# A minibinder against a SinR family protein

The target is a SinR family protein from the Rhizobium/Agrobacterium group, possibly a single domain of it.

Target sequence: MTKYFSIATEGMTAAEEKTLAEAWRSYGWWHGIANFWLLRDHTEKMTAASIRDTIRSVAPTARVMVLDVEPATWAGSSLNQANREWLKSYWPPEGK

Starting design, a minibinder of 81 residues: MSAVERLGKLALKAIKKLPGVSPEAFQIPFLVKESGTEEMLEEAFAFVNAAMQGDKEEAKRIAEKLMKLAKEYEKEKKAAQ

Predicted complex (target, then binder):
């Protein structure tokens, strides 16, 4: 089953965020809100710990929290169209 | 129509709308999961990420790679029958 993660960060630079997005090039990632990422892992190999370690390697001084989650529903406000479409497509798991 | 043809139509339509992001971009990983390889699925997500960033040139480059992989996969499936 696809794995889902909710990620909070604090103290990442724009360059570090770009590097992080590049590291996740082959995964579904979402960064529509500052300091907040969603990650969809279709390979099922990632863990909260491995994701924290990836972020730490990119941004060694940033504060990080990673949650392994099972999304049920979502709601957002003032999101742009692209960010809403991503959530509609990928965030409630297929079959809910 | 074939999976290769469906994939090509989705990719072309998504690219034409860039930098506007279209629903067609988001359907590509689902199609590839149904009828493609893991390498193709990785490129499908890379396509979505490029589209989300409005990077039309990167999206085109990825689509070309994805179409090549899709055609090779169809050829391999026929050879294995």

The binder meets the target mainly through its second and third helices. From helix 2, Phe26 and Phe30 rest against a target helix bearing Trp86 and Tyr90. Helix 3 lies along the target's Arg25 to Trp29, where a loop runs into a strand, and its Asn49 hydrogen bonds to the target backbone. The binder's Glu43 and Glu58 both form salt bridges with the target's Arg25.

Each effect described here rests on a model's rating of a predicted complex, so structures and outcomes alike are computed, not measured. Every candidate is made from, and compared with, the baseline, meaning the best design up to that point.

## Candidate 1: Tryptophan in place of Phe45

The binder's Phe45, in helix 3, lies against the target's Ser26, Tyr27, Gly28 and His42. The predicted verdict on tryptophan here is improved binding, and this candidate becomes the baseline.

Trp45 keeps those partners, reaches the target's Arg40 and Tyr90, and hydrogen bonds to His42, although the binder's Glu58 loses its salt bridge. The broader ring and its NH group plausibly suit this partly polar surface better than phenylalanine does.

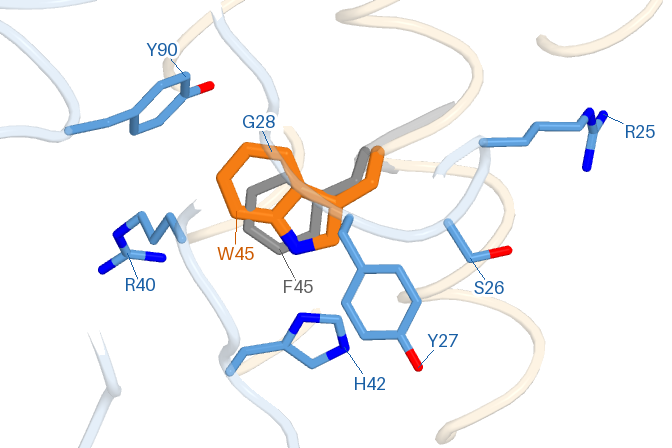
Tryptophan in place of Phe45, with the old side chain gray, the new one orange and the target's residues, including Ser26, Arg40, His42 and Tyr90, blue. Each close-up shows one of several predicted models, with close polar atoms joined by dashes; only those that persist from model to model count as bonds in the text.

## Candidate 2: Phenylalanine in place of Met52

Further along helix 3, Met52 nestles against the target's Ala82, Asn83 and Trp86. Introducing phenylalanine lowers predicted affinity sharply, and the baseline stands.

The model cannot place this binder with confidence, so there are no new contacts to read. A rigid ring may not fit where a flexible chain does.

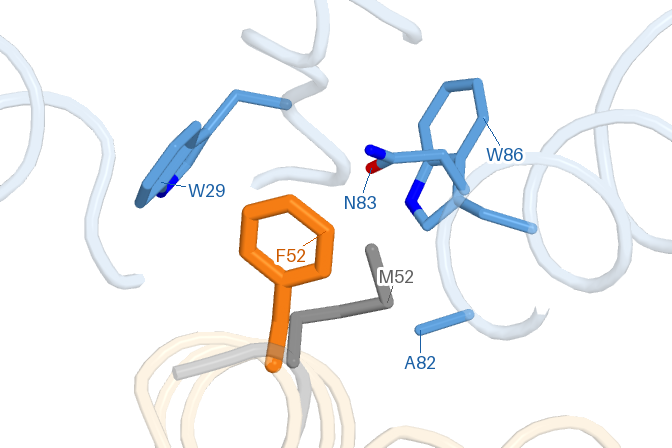
Phenylalanine in place of Met52, laid onto the baseline pose, with the target's Trp29, Ala82, Asn83 and Trp86.

## Candidate 3: Threonine in place of Trp45

The binder's Trp45 spans the target from Ser26 across to His42 and Tyr90. Think of threonine as a roughly neutral mutation for predicted binding. Trp45 stays.

Thr45 touches only the target's Ser26 and Tyr27, and the binder's Phe26 and Ala46 lose backbone hydrogen bonds. However, its Val21 and Pro23 gain contact with the target's Glu85, and its Phe30 with Arg40. These gains may offset the losses, so size alone does not explain this position.

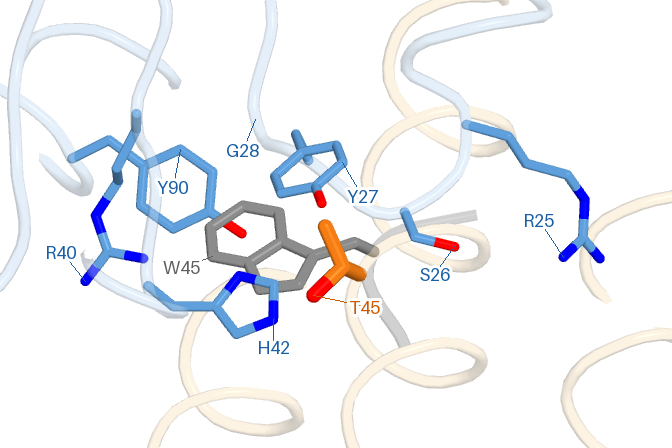
Threonine in place of Trp45, with the target's Ser26, Tyr27, Arg40, His42 and Tyr90.

## Candidate 4: Glutamine in place of Glu38, asparagine in place of Glu43

Both residues belong to helix 3, where Glu38 has no stable target contact and Glu43 pairs with the target's Arg25. The candidate is judged severely detrimental to predicted binding and is set aside.

No reliable pose emerges. Neutral asparagine cannot form the salt bridge, which is a likely cause, but the two mutations cannot be separated here.

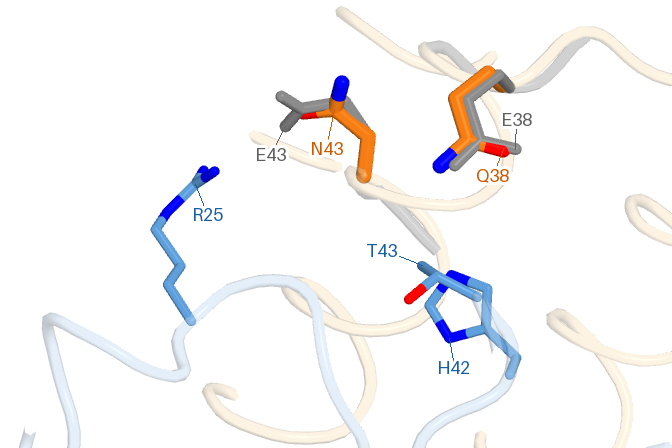
Glutamine in place of Glu38 and asparagine in place of Glu43, laid onto the baseline pose, with the target's Arg25, His42 and Thr43.

## Candidate 5: Aspartate in place of Phe26

The binder's Phe26 sits against the target's Glu85, Trp86, Ser89 and Tyr90, with a backbone hydrogen bond to Tyr90. The aspartate variant is one to drop, as it is predicted to bind far worse.

Asp26 finds no lasting partner and the pose shifts. The binder's Val21, Phe30 and Leu41 lose contacts, while its Arg6 comes near the target's like-charged Arg40. A small carboxylate is probably a poor substitute for a ring on an aromatic patch bordered by a glutamate.

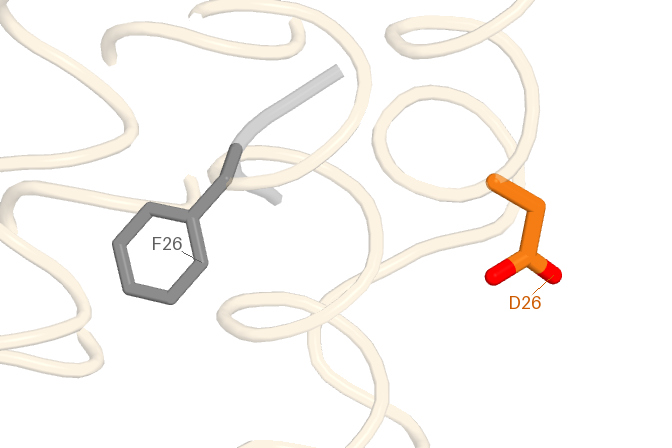
Aspartate in place of Phe26, with the old binder laid onto the new pose and no target residue near enough to draw.

## Candidate 6: Arginine in place of Ala46, valine in place of Ile62

The binder's Ala46, in helix 3, touches the target's Arg25 and shares a backbone hydrogen bond with it. Ile62, in helix 4, only grazes that arginine. The computed verdict is greatly reduced binding, and neither mutation is kept.

Arg46 puts a positive charge beside Arg25, the backbone hydrogen bond goes, and so does the salt bridge from the binder's Glu43. Val62 makes no regular contact. Repulsion is a reasonable explanation, though the valine may contribute.

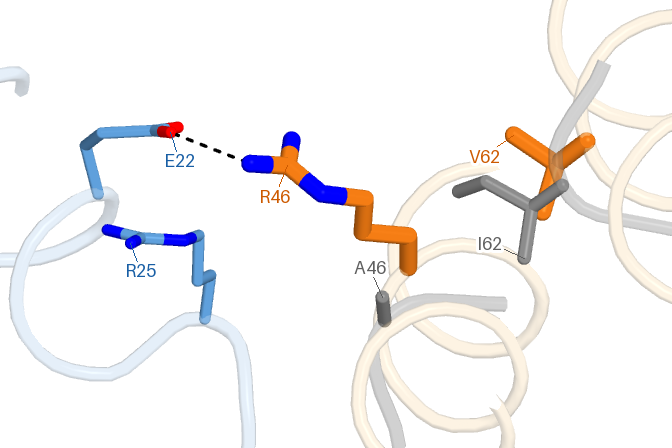
Arginine in place of Ala46 and valine in place of Ile62, with the target's Glu22 and Arg25.

## Candidate 7: Glutamine in place of Glu42, glutamate in place of Gln53

In helix 3, Glu42 leans on the target's Ser26 and Gln53 on its Trp29. Introducing the pair lowers modelled affinity greatly, so the baseline is retained.

Both new residues keep the same partners. The binder's Glu58 regains its salt bridge, while its Met52 loses the target's Asn83. These modest changes do not account for so large a fall.

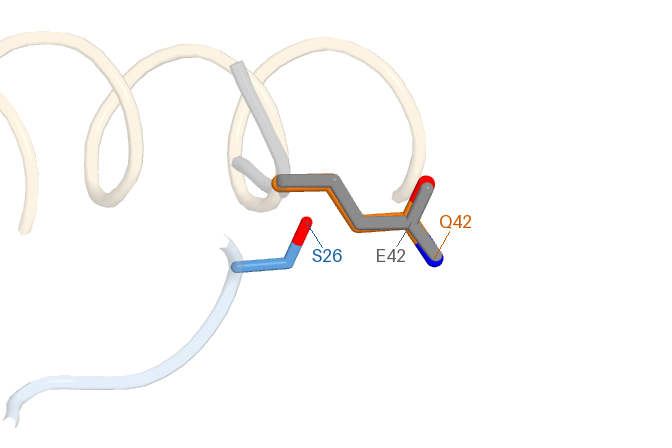
Glutamine in place of Glu42, with the target's Ser26.

## Candidate 8: Isoleucine in place of Glu43

This mutation changes only the binder's Glu43, the salt bridge partner of the target's Arg25. It amounts to a major downgrade in predicted binding and is not carried forward.

Ile43 makes no persistent contact, and the binder's Ala46 and Met52 lose their packing with the target's Arg25 and Asn83, respectively. Together with candidate 4, this suggests that the negative charge helps hold helix 3 in position.

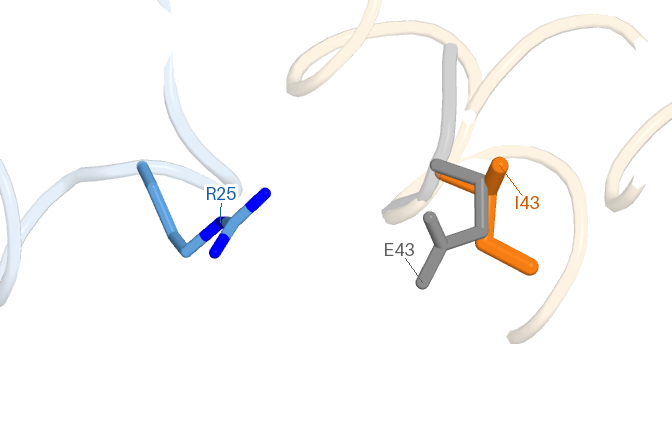
Isoleucine in place of Glu43, with the target's Arg25.

## Candidate 9: Histidine in place of Lys33, proline in place of Met52

Lys33, in helix 2, just brushes the target's His42, while Met52 meets its Ala82, Asn83 and Trp86. The model rates this candidate highly detrimental, and it is discarded.

Pro52 keeps all of methionine's partners, but His33 has none, and the binder's Trp45 no longer packs against His42. Proline lacks a backbone NH and may strain helix 3, although its effect is not isolated.

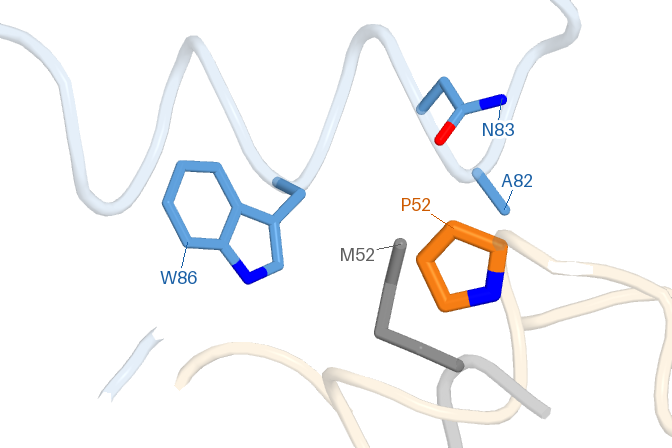
Proline in place of Met52, with the target's Ala82, Asn83 and Trp86.

## Candidate 10: Glutamine in place of Met52

Here the binder's Met52, beside the target's Ala82, Asn83 and Trp86, gives way to a polar residue of similar length. The glutamine variant brings no clear gain or loss in predicted binding, so methionine remains.

Gln52 keeps Trp86 and hydrogen bonds to the backbone of the target's Trp29. The binder's Val21 and Pro23 reach the target's Gln81 and Glu85, while its Trp45 loses packing with His42. Given the phenylalanine and proline results, a flexible, unbranched chain seems to matter more here than hydrophobicity.

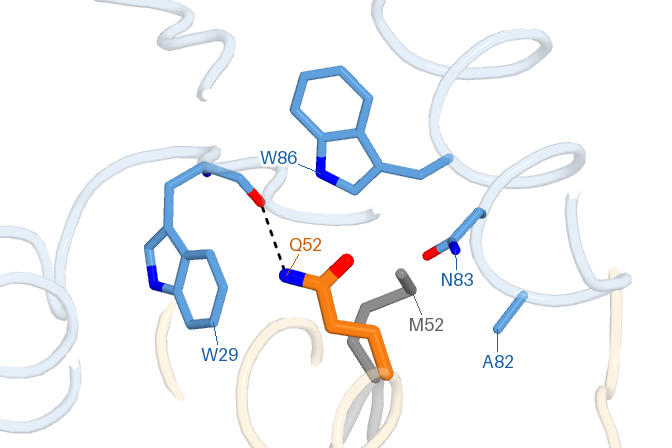
Glutamine in place of Met52, with the target's Trp29, Ala82, Asn83 and Trp86.

## Candidate 11: Isoleucine in place of Glu42

The binder's Glu42 touches just the target's Ser26. The predicted verdict on isoleucine is reduced binding, and the baseline holds.

Ile42 meets the same serine, so the contacts offer no explanation. A branched, nonpolar side chain may sit awkwardly against this polar loop.

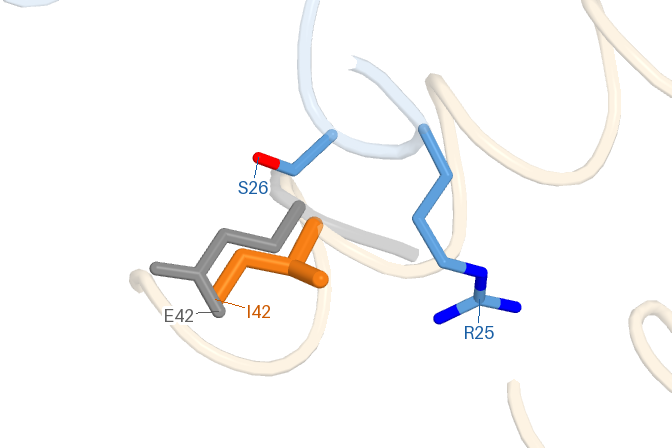
Isoleucine in place of Glu42, with the target's Arg25 and Ser26.

## Candidate 12: Arginine in place of Leu41, glutamine in place of Ala46

In helix 3, Leu41 rests on the target's His42 and Ala46 lies close against its Arg25. Introducing both mutations lowers predicted affinity steeply, and they are rejected.

The model settles on no trustworthy arrangement. As in candidate 6, a longer residue at position 46 may crowd the target's loop, but Arg41 could equally be responsible.

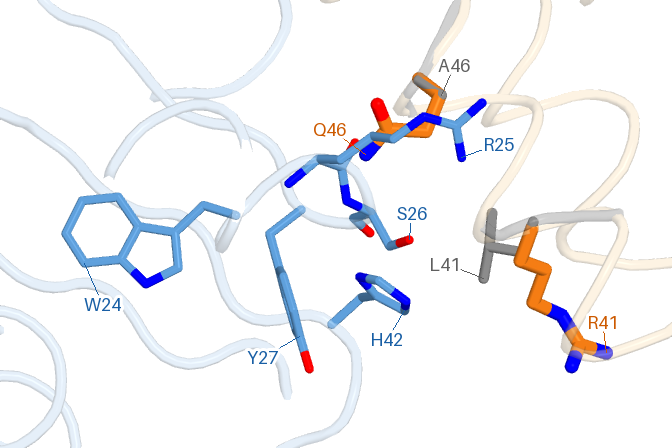
Arginine in place of Leu41 and glutamine in place of Ala46, laid onto the baseline pose, with the target's Arg25, Ser26 and His42.

## Candidate 13: Glycine in place of Glu42

This mutation removes the binder side chain that leans on the target's Ser26. Think of it as an upgrade to predicted binding. The candidate becomes the baseline, carrying Gly42 and Trp45.

Gly42 only skims the target's Arg25 and Ser26. Glycine usually destabilizes a helix, but here it may give the target's loop room to settle. That reading fits the poorer results with isoleucine and, in a pair, glutamine.

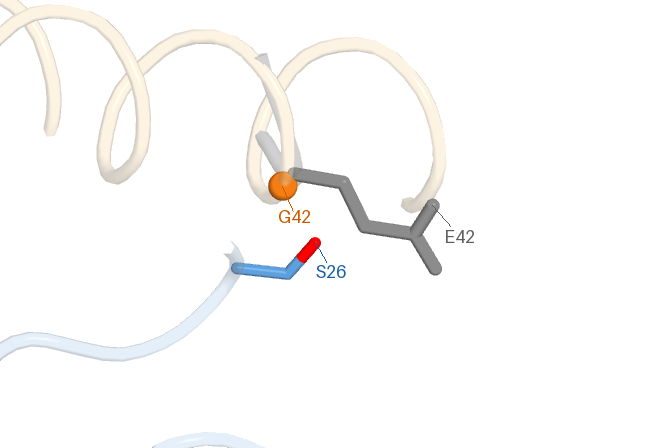
Glycine in place of Glu42, with the target's Ser26.

## Candidate 14: Arginine in place of Glu38, histidine in place of Leu41

In the current baseline, the binder's Glu38 hydrogen bonds to the target's His42, and its Leu41 lies against the same ring. The candidate is judged detrimental to modelled binding and is not adopted.

His41 preserves the packing, but Arg38 holds no contact. The missing hydrogen bond may explain the decline, though neither mutation is tested alone.

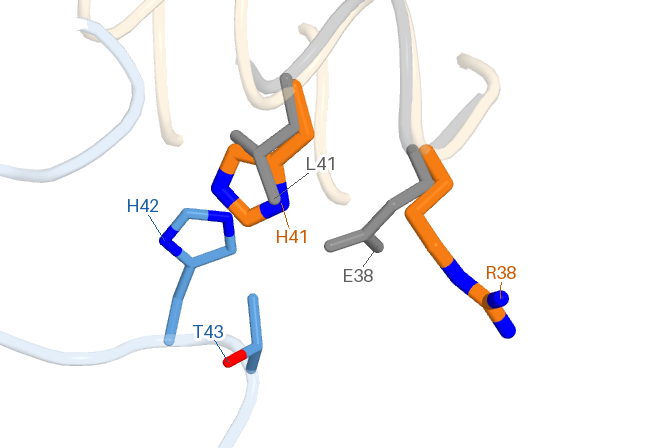
Arginine in place of Glu38 and histidine in place of Leu41, with the target's His42 and Thr43.

## Candidate 15: Tyrosine in place of Phe30

Phe30, in helix 2, rests on the target's Tyr90. The tyrosine variant is expected to bind about as well, and Phe30 stays.

Tyr30 keeps Tyr90, touches the target's Glu94 and hydrogen bonds to the backbone of its Ser89. The new bond may only repay the cost of drawing the hydroxyl away from water.

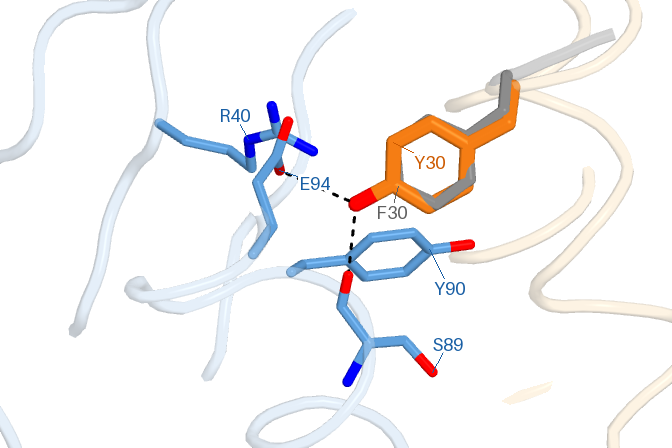
Tyrosine in place of Phe30, with the target's Arg40, Ser89, Tyr90 and Glu94.

## Candidate 16: Arginine in place of Lys17, valine in place of Ala51

Neither Lys17, in helix 1, nor Ala51, in helix 3, is in regular contact with the target. The predicted verdict is improved binding, and both mutations enter the baseline.

The new residues also stay clear of the target, yet the binder's Val21 gains the target's Gln81 and Glu85, and its Pro23 gains Glu85. The effect is presumably indirect, perhaps through packing within the binder, and cannot be assigned to either mutation.

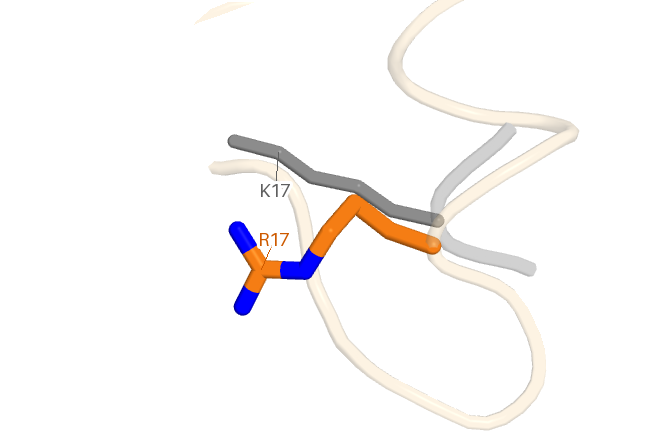
Arginine in place of Lys17, with no target residue near enough to draw.

## What the target asks of a binder

Candidate 16 is the best design overall, carrying Arg17, Gly42, Trp45 and Val51. It is predicted to bind far better than the starting design, with a confidently modelled interface.

Final sequence: MSAVERLGKLALKAIKRLPGVSPEAFQIPFLVKESGTEEMLGEAWAFVNAVMQGDKEEAKRIAEKLMKLAKEYEKEKKAAQ

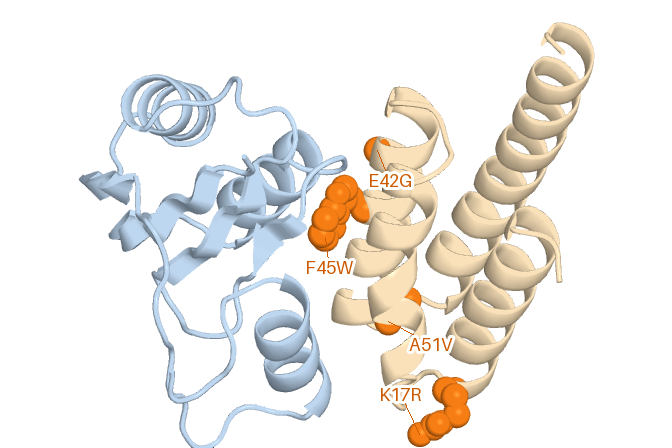
The whole final complex, with the target pale blue, the binder pale orange and the side chains that differ from the start as orange spheres.

The predictions favor a binder that covers the target's Trp86 and Tyr90 with aromatic rings, using phenylalanine at binder position 26 and phenylalanine or tyrosine at 30. Beside the target's Arg25 and Ser26, they favor glutamate at 43 for the salt bridge and very little bulk nearby, with glycine at 42 and probably alanine at 46.

At binder position 45, tryptophan is preferred to phenylalanine, although threonine does about as well as tryptophan. Position 52 suits a flexible methionine or glutamine. The favored design also keeps Glu38 and Leu41 against the target's His42, and the untested Asn49 bonded to the target backbone. Arg17 and Val51 appear to help as a pair from outside the interface.

The predictions argue against aspartate at binder position 26, loss of the charge at 43, isoleucine at 42 and phenylalanine at 52. Less certainly, because the evidence comes from paired mutations, they discourage proline at 52 and long or positively charged side chains at 46.